# Side-chain edits in a minibinder for Armadillo repeat-containing protein 7

The target was Armadillo repeat-containing protein 7 from Mesangiospermae.

Target sequence: MFTNAQRQVERTGRSGTPRDKYLQVGPIPPFLLLLPRDWCQRVLLLESILQICFLSINPFRLIERGQDLVTQFQNATDEESKEKIVANLANFAYDPFNYAFMRQLNVLELFLDCITEPNERLIEFGIGGICNSCVDPANALVIVQCGGIPLVIQCLSSPVRNTVTYALGALYYLCNPATKKEILKPDVVRIIREYASGAVNTSFSNMANAFLEKHVDS

Starting minibinder: MREFKEQEDIPKEDFYYIAVVGMLNTVKFIYKVMENPKKKIFIDDVIEDLEKMKRVARKVFEPGDPTLEFLLKLMNFLIKLLREIKKELDQ

Here is the predicted structure of the unmutated complex.
């Protein structure tokens, strides 16, 4: 029973790094108390277990691994190796701790290069990496400054389902008051509305409607 | 909207890290659905993300590996919970 605040991990004197978000057990969110109590208990227990697992992971190894992957990509001569490396780099964007070193290692630029390639798997993994990374405003800014908006928009026309989904997800986070004129051109809005109708695919419909609700029809 | 990119040539330590973070992200998604039930439309996408992780886990770890069994139990727990939440919210 979780009637009290969860076990608290206090991190006094440390800077506010992205990893601190996963290490803190805060008060139970108010709306969680409105659901069946066994759901609340299960979610909080699982989160506590996962936070303990997360504390066992060495963050400095992650930086080394990211550097190794970038070097391997630069030295790779075959497409299959490049695909595997880009997929791995895209998955490192799961952890906000990695956002800063991804900028330092030019990983965002590497993803943008991938989506310009004829290799559809590189495009898919590259746009997936962009989608995973642009949740962070600093990464989104780098992507915009590198000319990423037109490249991401081109991915909306892909025949590959995941590429379209990731492009919609990326545009959701890239669109803000500074960028909306570049993104919300009539042709782009028309494509997104077509996806939202569900005529092409139900999965695109969910992402497209979320985009329209936040940025167009609000 | 961070999604797992499925591929099989990943070291065990890298995979363990990504899986733990991915499941923490799933917990955060559950909180977001509870805050805004309209986000239930993404539950199936999150389940598929966990299913991708399970497929890769079985290739990264040998059958019977205690770490594999632990990770599969946690991911299955999350998948079951997501399905129950979706069912409740669809009624």

Nothing was measured in the laboratory: the structures were predicted, and each outcome was judged from a computed score for the interface.

## 1. F4→H

Binder F4, in the N-terminal loop, lay against target N91 and Y94, and its backbone hydrogen-bonded to Y94. With histidine in its place, predicted affinity decreased sharply.

The mutant could not be placed on the target with confidence, so its contacts were unknown. Histidine's smaller, more polar ring probably covered this surface less well. The starting design remained the incumbent.

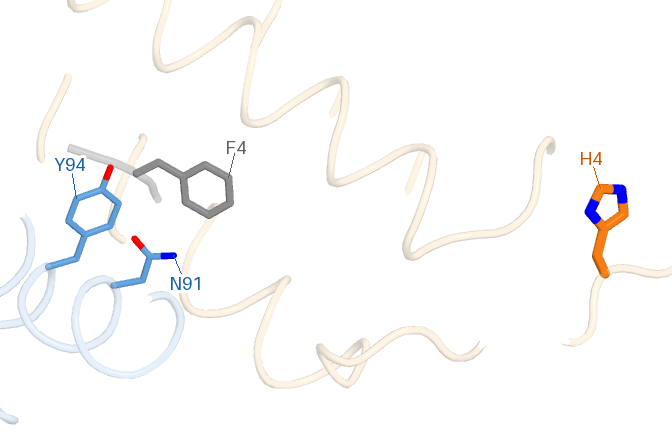
Binder F4→H laid onto the earlier design's pose beside target N91 and Y94, with the old side chain gray, the new one orange and target residues blue. In every panel, a dashed line is a polar contact in that particular model; a bond that most other predictions lack is treated as absent in the text.

## 2. F77→Y

This edit added a hydroxyl to binder F77, which touched target R42 and L46 from helix 3. The mutant was about level with the incumbent by the score and was not kept.

Tyrosine retained both contacts and hydrogen-bonded to target R42, while binder L74 lost touch with target L46. The new bond may only have repaid that loss and the cost of taking polar groups out of water.

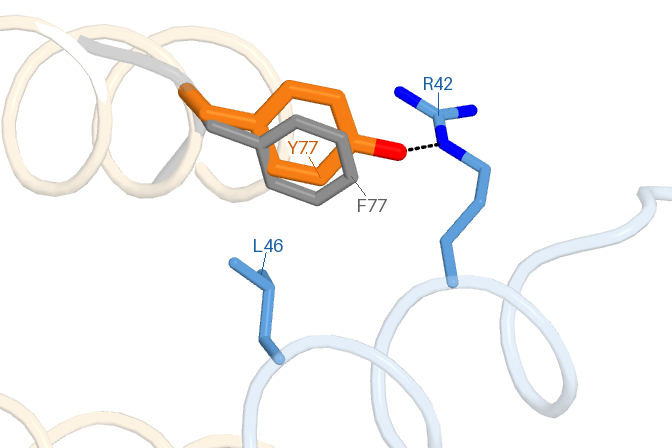
Binder F77→Y with target R42 and L46.

## 3. K5→V

Valine replaced binder K5, a loop residue that contacted target A87, N91, F125, G128 and Y166 and made a backbone hydrogen bond to N91. The result was a better predicted binder, which became the incumbent.

V5 kept the backbone bond and sat among target A87, A90, F125 and G128. Binder D14 took over from binder Q7 in hydrogen-bonding to target N88, and the salt bridge from binder K38 to target E213 disappeared. A compact hydrocarbon plausibly suited this largely nonpolar patch better than a long, charged side chain. Valine's branching may also have steadied an extended backbone.

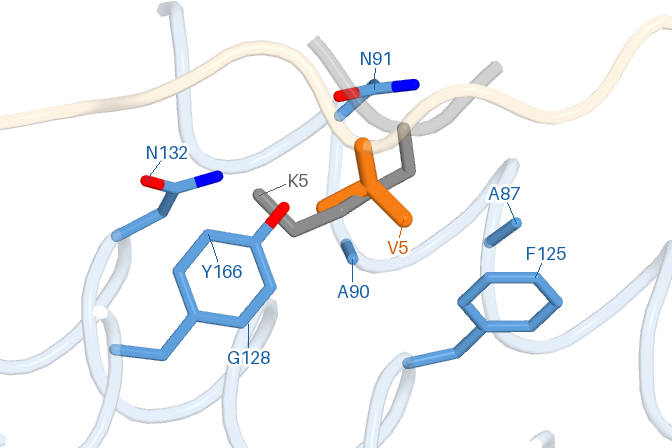
Binder K5→V among target A87, A90, N91, F125, G128 and Y166.

## 4. F4→Y

In the new incumbent, binder F4 still rested on target N91 and Y94, and it was exchanged for tyrosine. Predicted affinity hardly moved, so phenylalanine stayed.

Y4 preserved both contacts and the backbone bond to target Y94. Elsewhere, binder D14 parted from target F92, and binder D49 lost its hydrogen bond to target Y94. The shared six-membered ring apparently did the work, with the hydroxyl merely tolerated.

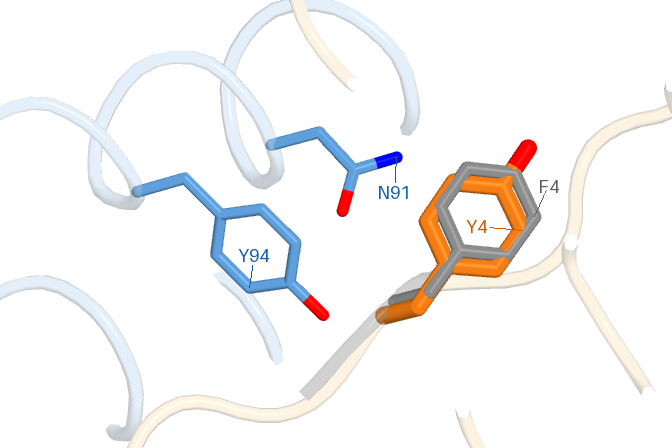
Binder F4→Y beside target N91 and Y94.

## 5. L78→F

Binder L78, touching target L46 from helix 3, was enlarged to phenylalanine. By the score, the mutant was neither superior nor inferior, and the incumbent stood.

The ring reached target L50 as well as L46, but binder L74 lost target L46 and binder F77 lost target R42. The added bulk seemed to redistribute contact along the helix without improving the fit.

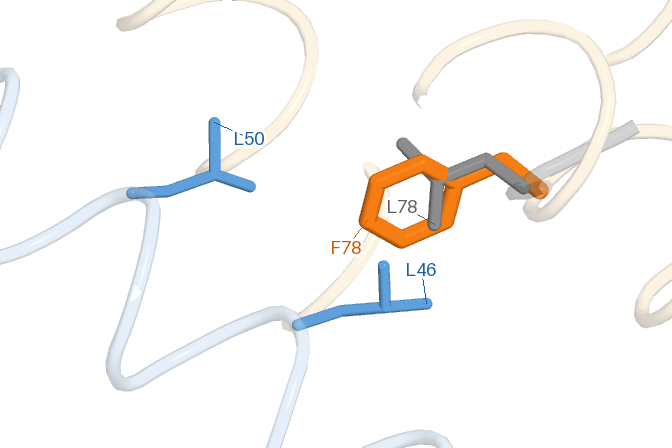
Binder L78→F with target L46 and L50.

## 6. F4→L

Leucine was substituted for binder F4, the loop residue lying against target N91 and Y94. This mutant was a far poorer predicted binder and was discarded.

No reliable bound arrangement emerged. Taken with the histidine and tyrosine mutants, the result suggested that neither hydrophobicity nor aromaticity alone was enough. The position appeared to need the broad, flat ring common to phenylalanine and tyrosine.

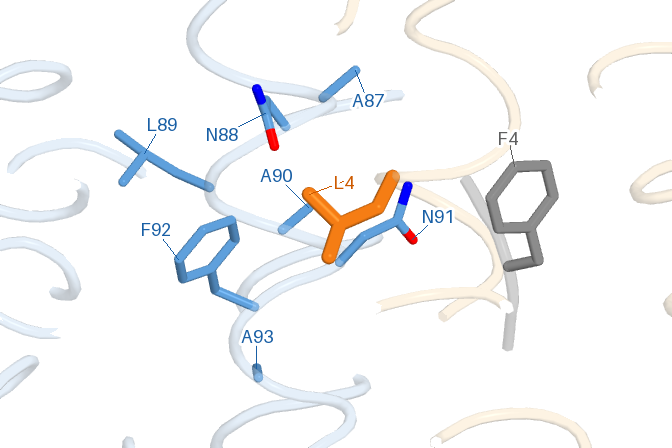
Binder F4→L laid onto the earlier design's pose, with target residues A87 through A93.

## 7. V27→Y

In helix 1, binder V27 contacted target E47 and was changed to tyrosine. Predicted affinity was essentially unchanged, and the edit was dropped.

Y27 touched target F31, V43, L46 and E47 and hydrogen-bonded to E47. Binder N25 and K28 gained hydrogen bonds to target Y22, and binder I30 met target F31. However, binder Y31 lost its contact with target V43 and its bond to target E47, and binder D14 left target F92. The new tyrosine may largely have taken over the role of its neighbor one turn away.

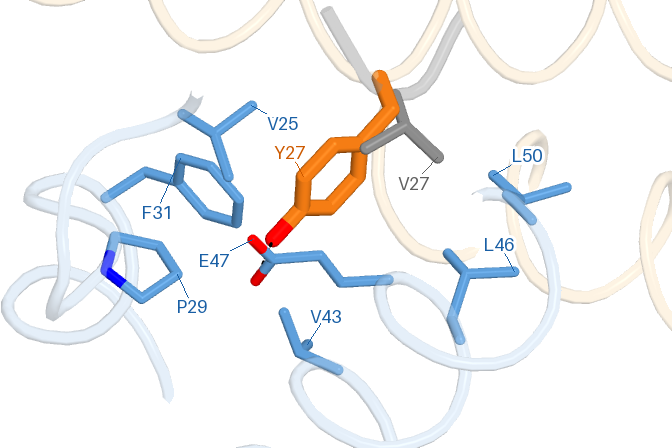
Binder V27→Y near target F31, V43, L46 and E47.

## 8. I41→L

Binder I41 in helix 2, which leaned on target N206 and hydrogen-bonded to it through the backbone, became leucine. The two designs were comparable predicted binders, and isoleucine was retained.

L41 kept only the backbone bond. Binder N25 gained a hydrogen bond to target Y22, while binder D14 lost contact with target F92. Isoleucine's particular shape seemed to matter little here.

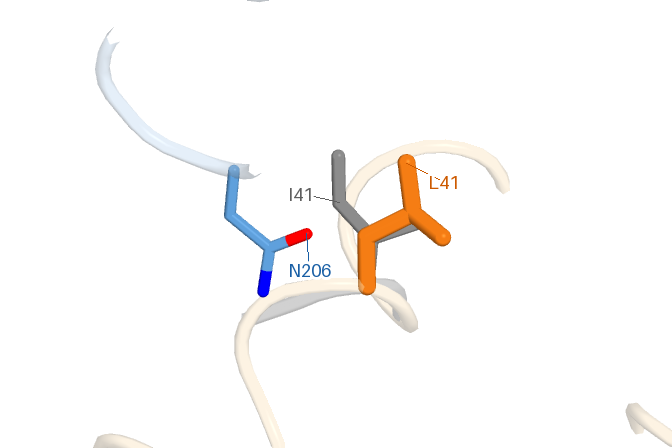
Binder I41→L next to target N206.

## 9. M1→A

The binder's first residue, M1, whose backbone hydrogen-bonded to target Y173, was trimmed to alanine. The score did not separate the mutant from the incumbent, which stayed.

A1 made the same bond, as might be expected of a main-chain interaction. Target Y94 gained a hydrogen bond from the backbone of binder E3 and lost one from binder D49. The methionine side chain was probably dispensable.

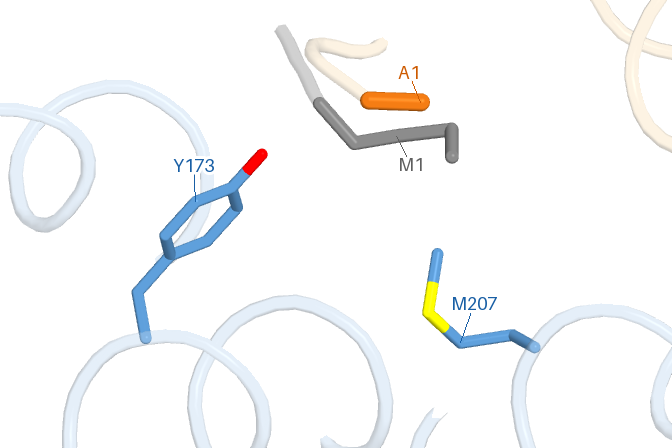
Binder M1→A with target Y173 and M207.

## 10. E35→G

Glycine replaced binder E35, a helix 1 residue with no consistent target contact in the incumbent. There was no appreciable change in predicted affinity, and the edit was set aside.

G35 only grazed target F31. Glycine often destabilizes helices, but no such cost was evident, and there had been little interaction to lose.

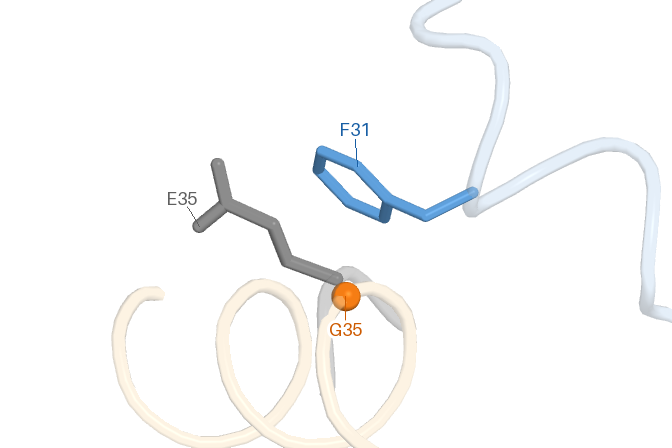
Binder E35→G near target F31.

## 11. E3→R

This edit reversed the charge of binder E3, a loop residue that lay against target Y166 and made a backbone hydrogen bond to target N132. Predicted affinity increased, and the mutant, carrying both K5→V and E3→R, became the incumbent.

R3 made the same contacts as glutamate, so these did not explain the gain. Farther away, binder E48 formed a salt bridge with target R161, although binder K52 also came near that like charge. Binder D14 and D49 lost their links to target F92 and Y94, respectively. An altered charge balance or a small shift of helix 2 might have contributed.

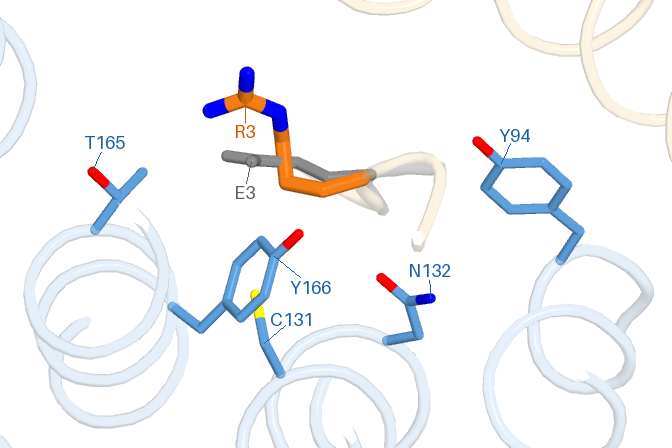
Binder E3→R among target Y94, C131, N132, T165 and Y166.

## 12. E88→A

Near the end of helix 3, binder E88 touched target W39 and was shortened to alanine. The mutant proved an equivalent predicted binder and was not adopted.

A88 had no lasting contact with the target. Binder K80 now touched target W39, and binder Y17 lost target F92. Either the glutamate had contributed little, or the lysine made up for it.

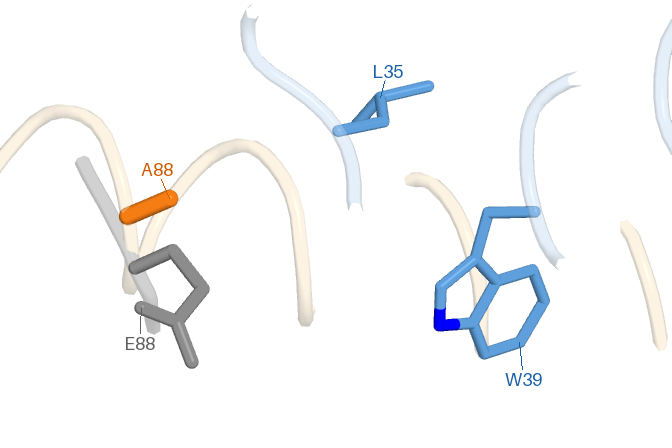
Binder E88→A with target L35 and W39.

## 13. G22→R

Arginine was introduced at binder G22 in helix 1, where glycine had only brushed target Y94. Predicted affinity stayed about where it was, leaving the incumbent in place.

R22 lay against target Y94 and hydrogen-bonded to it, and binder D14, V20 and L24 gained contacts with target F92, I57 and Y22, respectively. Meanwhile, binder F4 lost both its contact and its backbone bond with target Y94, and binder M1 lost its bond to target Y173. The arginine appeared to compete with the loop for the same tyrosine, with gains offsetting losses.

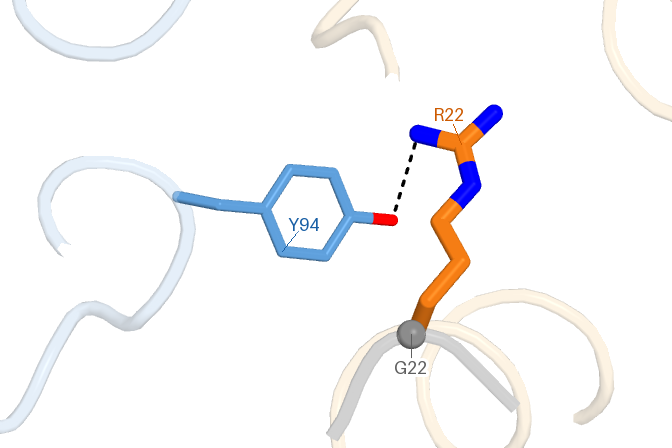
Binder G22→R beside target Y94.

## 14. L81→I

Binder L81, set against target W39 and V43 from helix 3, was swapped for its isomer isoleucine. The outcome was a near tie by the score, and leucine was kept.

I81 held both contacts and added target R42. Binder E88 hydrogen-bonded to target W39 and binder E35 reached target F31, but binder K80 approached the similarly charged target R42. Either aliphatic shape seemed adequate for this patch.

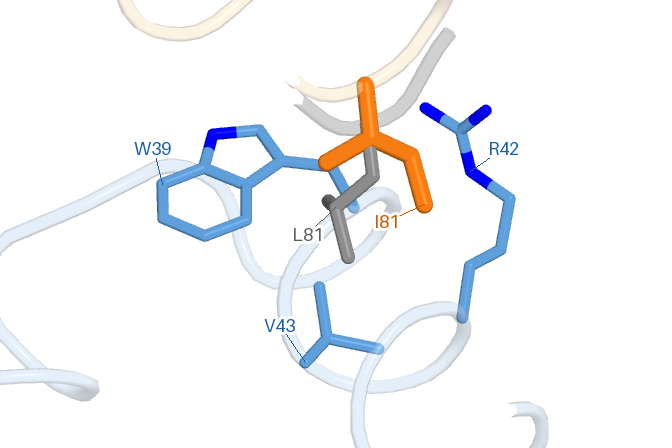
Binder L81→I with target W39, R42 and V43.

## 15. R2→Y

Tyrosine took the place of binder R2, a loop residue that touched target Y94, N132 and V135 and hydrogen-bonded to target Y99 and the Y94 backbone. Predicted affinity neither increased nor decreased appreciably, and the edit was not carried forward.

Y2 kept those surface contacts and the bond to target Y99, and it added target A93 while giving up the bond to the Y94 backbone. Binder E84 also met target W39. Reach and hydrogen-bonding ability probably mattered more here than positive charge.

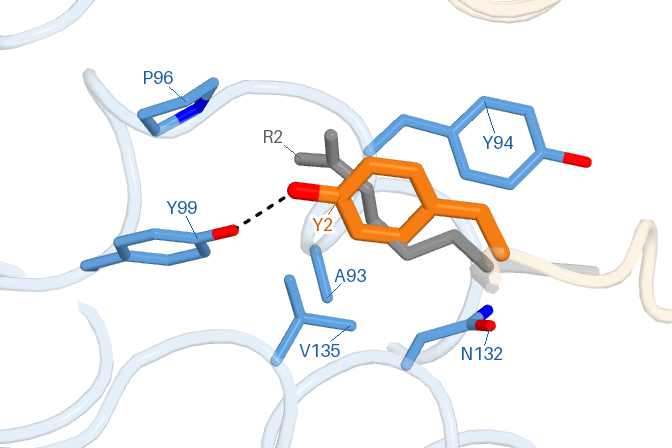
Binder R2→Y among target A93, Y94, P96, Y99, N132 and V135.

## 16. I41→F

Binder I41, with its contact and backbone bond to target N206, was changed to phenylalanine. The mutant was no better or poorer a predicted binder, so the incumbent held.

As with leucine, only the backbone bond survived, while binder E35 gained contact with target F31. The larger ring apparently found no useful surface to cover.

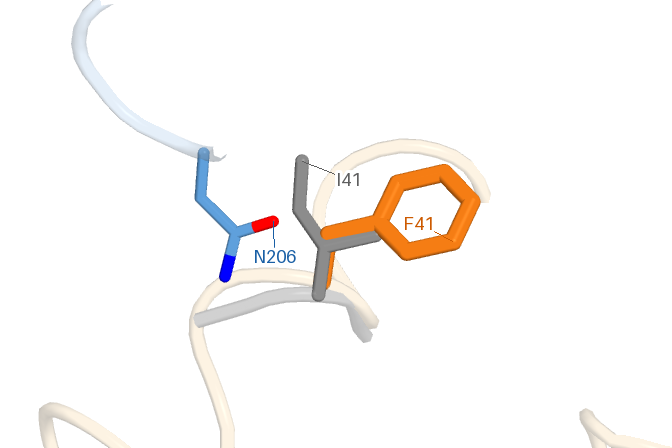
Binder I41→F next to target N206.

## What the target wants from a binder

The best design carried K5→V and E3→R. It was a far better predicted binder than the starting design, and its interface was modelled with confidence.

Final sequence: MRRFVEQEDIPKEDFYYIAVVGMLNTVKFIYKVMENPKKKIFIDDVIEDLEKMKRVARKVFEPGDPTLEFLLKLMNFLIKLLREIKKELDQ

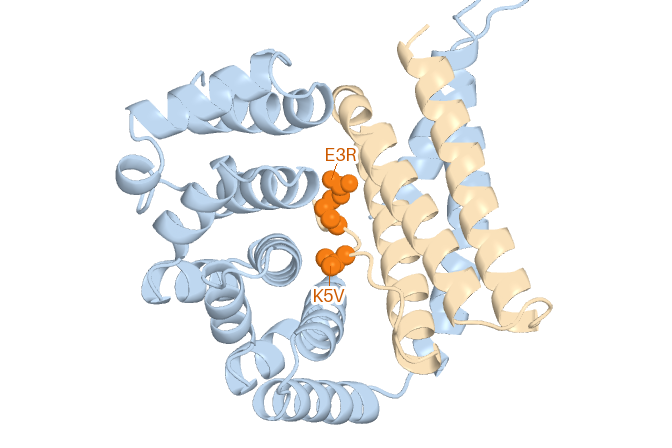
The whole final complex, with the target pale blue, the binder pale orange and the side chains from E3→R and K5→V as orange spheres.

Among the positions tested, the predictions were most sensitive to the binder's N-terminal loop, whose backbone bonded to target N91, Y94, N132 and Y173. They favored arginine over glutamate at position 3, phenylalanine or tyrosine at position 4, and compact, nonpolar valine over lysine at position 5. Position 2 accepted arginine or tyrosine.

The helices supplied a broad, largely hydrophobic face. Binder Y17, V20, V21, M23 and L24 covered the region around target L50, F54 and I57, flanked by salt bridges from binder E13 and D14 to target R61 and R65, though none of these was edited. Binder positions 77, 78 and 81 met the target surface from W39 to L46 and accepted the bulky replacements tried.

The predictions favored keeping this face and avoiding histidine or leucine at binder position 4. They gave no reward for extra bulk or hydrogen bonds that came at the expense of another binder residue's contacts.